Mutations in a minibinder against an SMI1/KNR4 family protein

The target is an SMI1/KNR4 family protein from Actinomycetota, possibly a single domain of it. Its site combines strands, helices and loops, with acidic, polar and hydrophobic side chains.

Target sequence: MRDVVTLAAEALADAGAWLEPGLSGAELSAVQAKWGIVFCADHAALLSIGVPVGDGWLDWRHDPDEKVRERLRAPVDGLLFDVTHNEFWPASWGERPADGEAATERAATVLAGWPRLLPLFGHRYLPAGPYPTPSPVLSVVQSDVIWYGSDLLEWVQREFLGVPLPGHTARPDIANWSWLADGYDDYDL

Starting binder, 63 residues: MERALFEAVRLPIRLYRRGDITEEQFKEQMGAAAVEAANGNEEKLKLYRKEAEEATEFFKPYR

All structures here are modeled, and every effect on binding is computed rather than measured. Each variant is compared with the working design, the best binder so far.

The first variant is E7Q/R17K. In helix 1, binder Glu7 has no steady contact, while Arg17 forms a salt bridge with target Asp144, hydrogen-bonds to its backbone and to Ser139, and lies against Val141 and Ile146. The pair is predicted to diminish binding sharply and is dropped. No reliable pose emerges, perhaps because lysine cannot reproduce arginine's spread of hydrogen bonds.

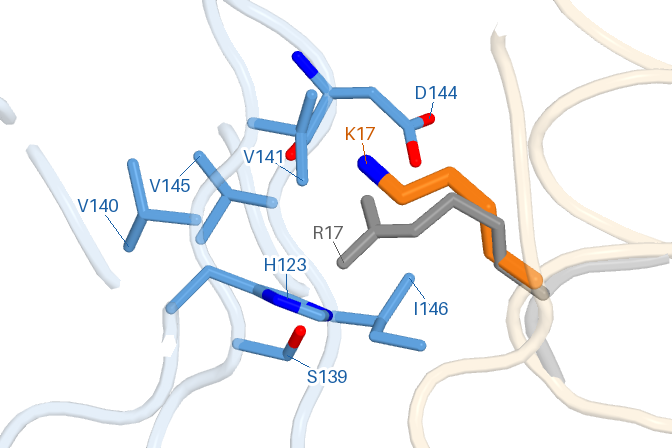
R17K overlaid on the earlier pose, with the old side chain gray, the new one orange and target residues, including Ser139 and Asp144, blue. Dashes in these pictures mark polar contacts in a single prediction; some don't hold up in repeat predictions, and the text doesn't count them.

E7G/R17W changes the same two binder residues. The result is a large predicted loss, with no dependable placement, and the starting design stays. Tryptophan cannot form the salt bridge and glycine may loosen the helix, so either could contribute.

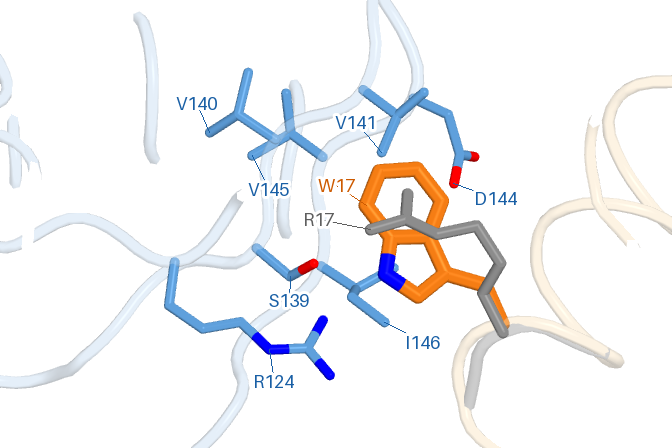
R17W overlaid on the earlier pose, near target Val141, Asp144 and Ile146.

E7K alone reverses the charge of the unengaged glutamate. It is predicted to boost binding and becomes the working design. Binder Lys7 grazes target Asp188, and binder Arg18 gains contact with target Leu165. A positive charge probably suits this acidic loop better.

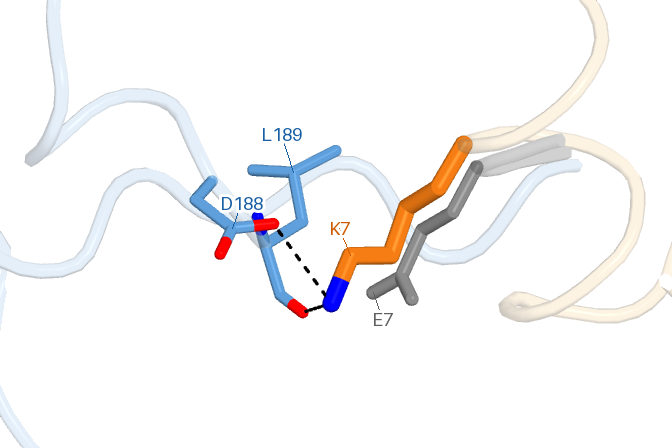
E7K with target Asp188 and Leu189.

R17E replaces the binder arginine that pairs with target Asp144 and sits near target Arg124. This variant is predicted to bind far worse and is discarded. Its pose is uncertain, which suggests that the bonds to Asp144 and Ser139 outweigh any repulsion from Arg124.

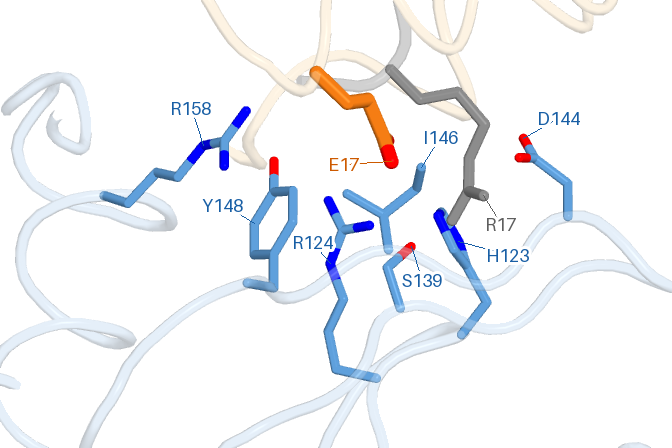
R17E with target Arg124, Ser139 and Asp144.

L11R/R14K alters binder Leu11, which has no stable contact, and Arg14, which hydrogen-bonds to the backbone of target Val145, Leu180 and Ala181 and rests on Ile146. The pair gives a predicted gain and is carried forward. Both new side chains lie against target Tyr184. Lys14 gives up the Ala181 bond but adds a salt bridge with Asp144. The added contacts may explain the gain, though neither mutation can be credited alone.

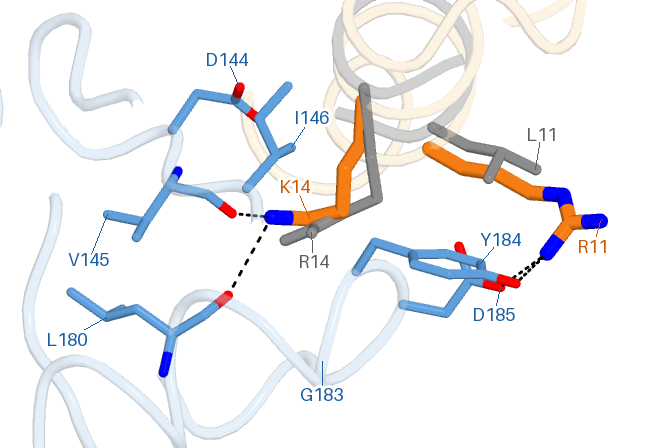
R14K and L11R with target Asp144, Val145, Leu180 and Tyr184.

F6L/K7F/K14L/R18L changes four residues of helix 1. Binder Phe6 sits against target Asp82, Asn86 and Phe88, Lys7 now against Tyr187, and Arg18 against Ile146, while Lys14 makes the bonds just described. Predicted binding falls steeply, and the set is rejected. No credible complex forms, plausibly because three positive charges disappear opposite an acidic surface.

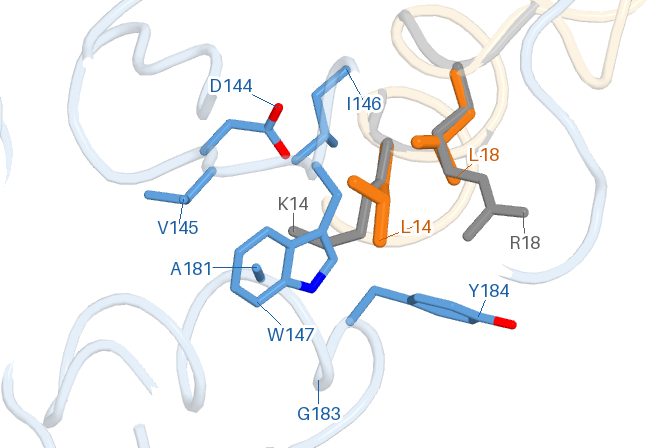
K14L and R18L overlaid on the earlier pose, near target Asp144, Ile146 and Tyr184.

E51Y replaces a helix 3 glutamate with no lasting target contact. The outcome is a large predicted loss, so the working design is unchanged. The tyrosine finds no partner either, while binder Phe58 loses target Gln142 and binder Arg63 loses its bond to target Arg124. These contacts do not readily explain so large an effect.

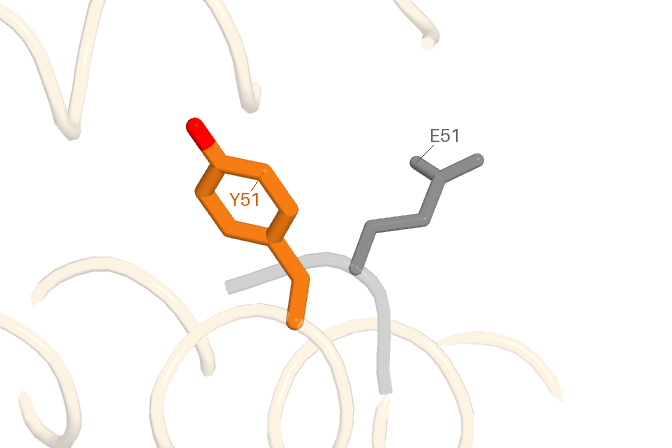
E51Y, with no target residue close enough to draw.

In R10E/F58I, the binder residues replaced are Arg10, which hydrogen-bonds to target Ser143 and touches Leu189, and Phe58, which covers Val141 and Gln142. The pair is predicted to bind much worse and is set aside. The binder has no well-defined position. Glutamate may be repelled by nearby target aspartates, and isoleucine may cover Val141 less fully.

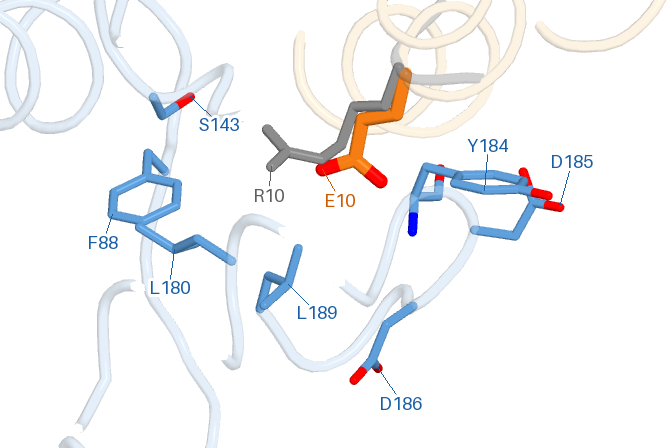
R10E overlaid on the earlier pose, near target Ser143, Asp185 and Leu189.

R63D changes the binder's C-terminal residue, whose backbone hydrogen-bonds to target Arg124 and Tyr148. It is predicted to diminish binding greatly and is not kept. No trustworthy pose remains. Backbone bonds alone do not explain this, but added negative charge may be unfavorable against an acidic target.

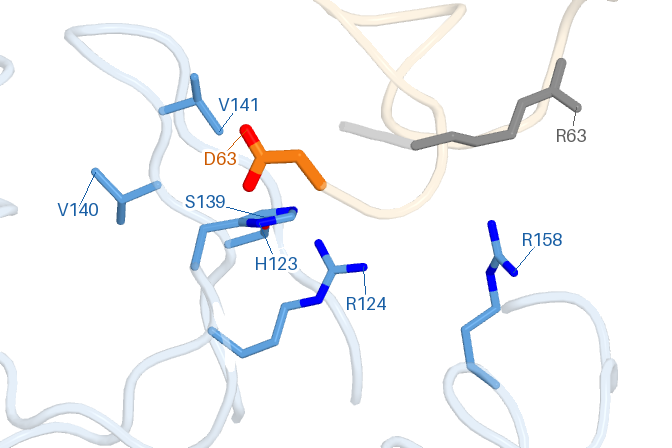
R63D overlaid on the earlier pose, near target His123, Arg124 and Arg158.

E2L/F6R/K7E/R63K alters both ends of the binder. Glu2 brushes target Glu87, Phe6 meets Asp82, Asn86 and Phe88, Lys7 meets Tyr187, and Arg63 bonds through its backbone to Arg124 and Tyr148. A large predicted loss rules the set out. The pose is unresolved, with removal of the ring at position 6 and return of the acid at position 7 both possible causes.

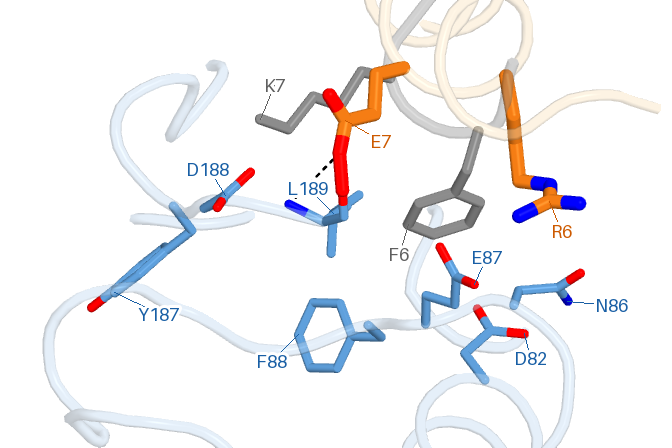
F6R and K7E with target Asp82, Asn86, Phe88 and Asp188.

R3Y/K14A replaces binder Arg3, which hydrogen-bonds to the backbone of target Glu87, and Lys14, which links target Asp144, Val145 and Leu180. This variant is predicted to bind far worse and is dropped. The pose shifts, placing Tyr3 against target Glu87 and Phe88 and Ala14 against Val141 and Asp144. Binder Arg10 gains a salt bridge with target Asp185, but binder Phe6 leaves target Phe88. Losing lysine's bonds may let the helix slip.

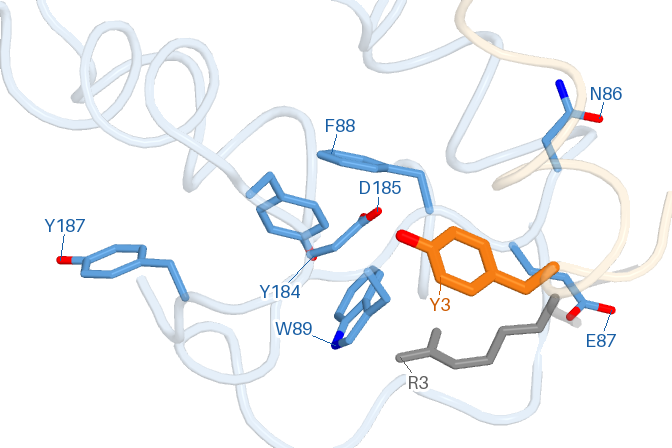
R3Y with target Glu87, Phe88 and Trp89.

L5I/V9T/E51Y/A55R changes two residues in helix 1 and two in helix 3, none in steady contact with the target. The combination is predicted to boost binding and becomes the working design. Binder Tyr51 now hydrogen-bonds to target Asn86, Arg55 to Gln142, and Arg18 to Tyr184, while Ile5 and Thr9 make no stable target contact. Because E51Y alone gave a predicted loss, the tyrosine's value appears to depend on the accompanying mutations.

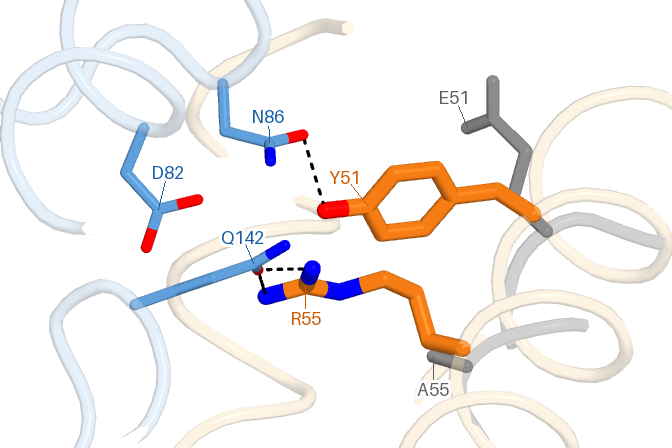
A55R and E51Y with target Asp82, Asn86 and Gln142.

M1A/R3F/F6H/K14M acts on four interface residues. Binder Met1 shares a backbone hydrogen bond with target His85, Arg3 now bonds to the backbone of Glu87, Trp89 and Leu189, Phe6 occupies its usual patch, and Lys14 bonds to Val145 and Leu180. The predicted loss is large, and the set is discarded. The first three replacements only skim the target. Met14 still lies against target Ile146 and Tyr184 but cannot donate lysine's hydrogen bonds, so the loss probably has several sources.

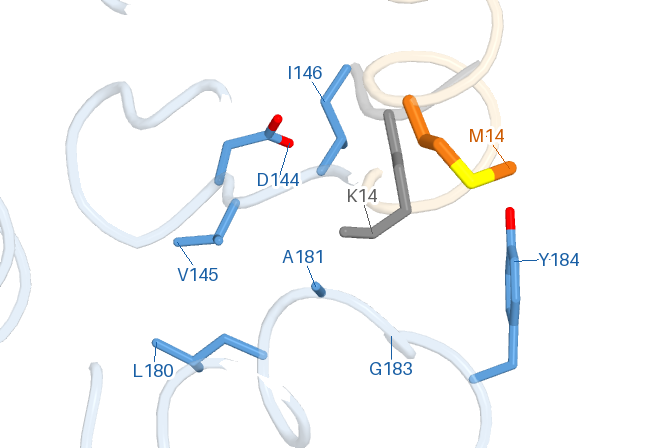
K14M with target Val145, Ile146, Leu180 and Tyr184.

R10Q/R18E/F58Y/Y62A spans both binding helices and the tail. Binder Arg10 bonds to target Ser143, Arg18 engages Ile146, Arg158 and Tyr184, Phe58 covers Val141 and Gln142, and Tyr62 meets His123 and Val141. Binding is predicted to be much worse, and the working design stands. No convincing pose is found, possibly reflecting both lost positive charge and reduced aromatic cover of Val141.

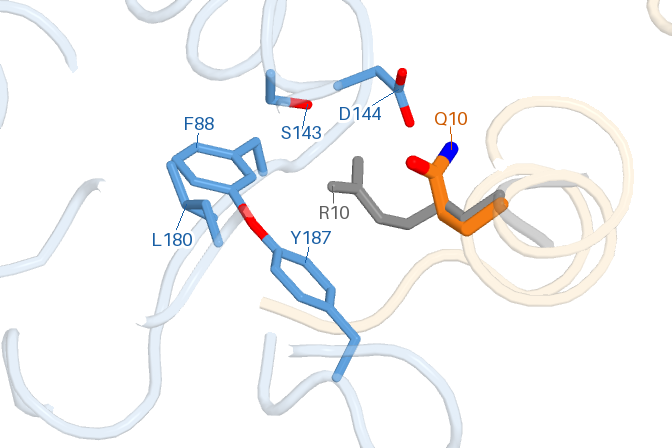
R10Q overlaid on the earlier pose, near target Phe88, Ser143 and Asp144.

F6K replaces only the binder ring lying against target Asp82, Asn86 and Phe88. It brings a large predicted loss and is rejected. Lys6 forms a salt bridge with target Glu87 and a hydrogen bond to the Asn86 backbone, but binder Met1 loses His85 and Arg3 loses Glu87. The ring's packing seems to seat the N-terminus better than an added charge pair does.

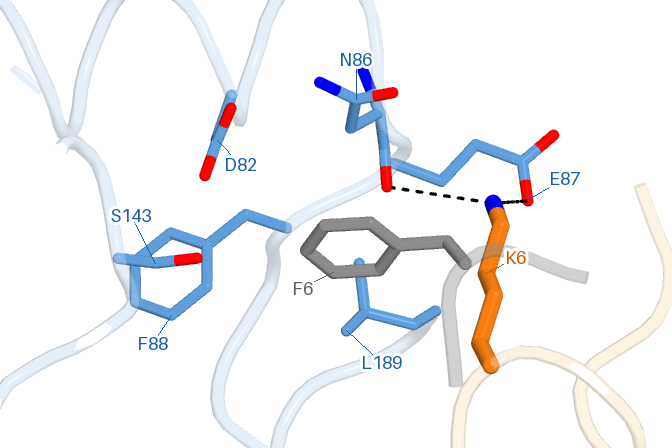
F6K with target Asn86, Glu87 and Phe88.

R11K/R49Q changes binder Arg11, which rests on target Tyr184, and Arg49, which has no steady contact. Predicted binding is essentially unchanged, and the working design is retained. Lys11 keeps the Tyr184 contact, although binder Leu15 loses its own, and Gln49 remains unengaged. Either long, basic side chain apparently serves at position 11.

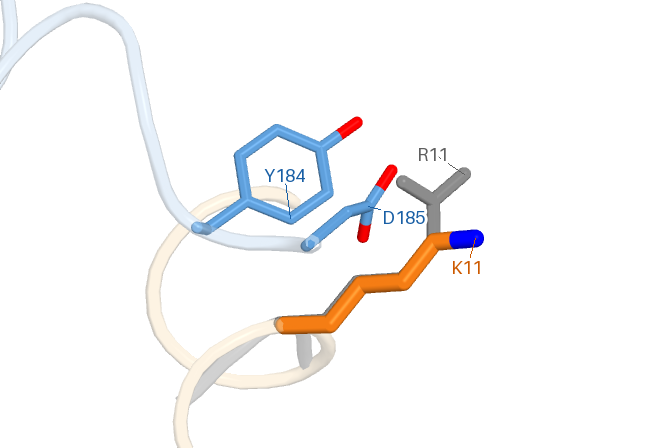
R11K with target Tyr184 and Asp185.

The best design carries L5I/E7K/V9T/L11R/R14K/E51Y/A55R. It is predicted to bind far better than the start, with a confidently modeled interface.

Final binder: MERAIFKATRRPIKLYRRGDITEEQFKEQMGAAAVEAANGNEEKLKLYRKYAEERTEFFKPYR

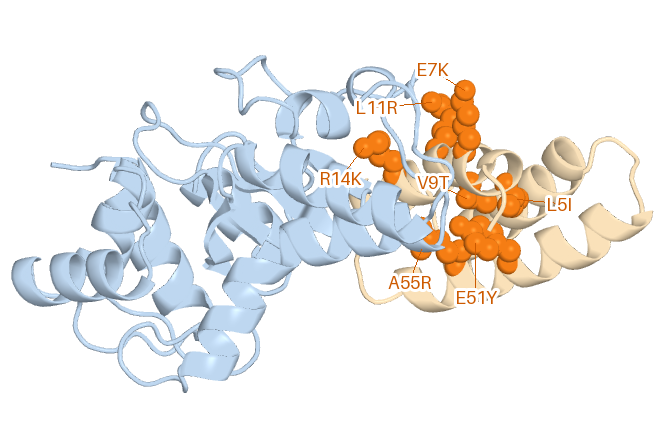
The final complex, with the target pale blue, the binder pale orange and side chains that differ from the start as orange spheres.

Against this target, the predictions favor a basic first helix with well-placed hydrogen-bond donors. Single mutations most directly support binder Arg17 at target Asp144 and Ser139, Phe6 against target Phe88, lysine over glutamate at position 7, and arginine over aspartate at position 63. Combined mutations suggest keeping binder Arg3 and Arg10 for the target's Glu87 loop and Ser143, Lys14 for the Val145 and Leu180 backbone, and arginine or lysine at position 11 and Arg18 beside target Tyr184. They also favor aromatic residues at 58 and 62 over target Val141, and Tyr51 with Arg55 reaching target Asn86 and Gln142. The modeled results argue against adding acids at the interface, swapping the basic donors for hydrophobic residues, trading Phe6 for a charge, or introducing Tyr51 on its own.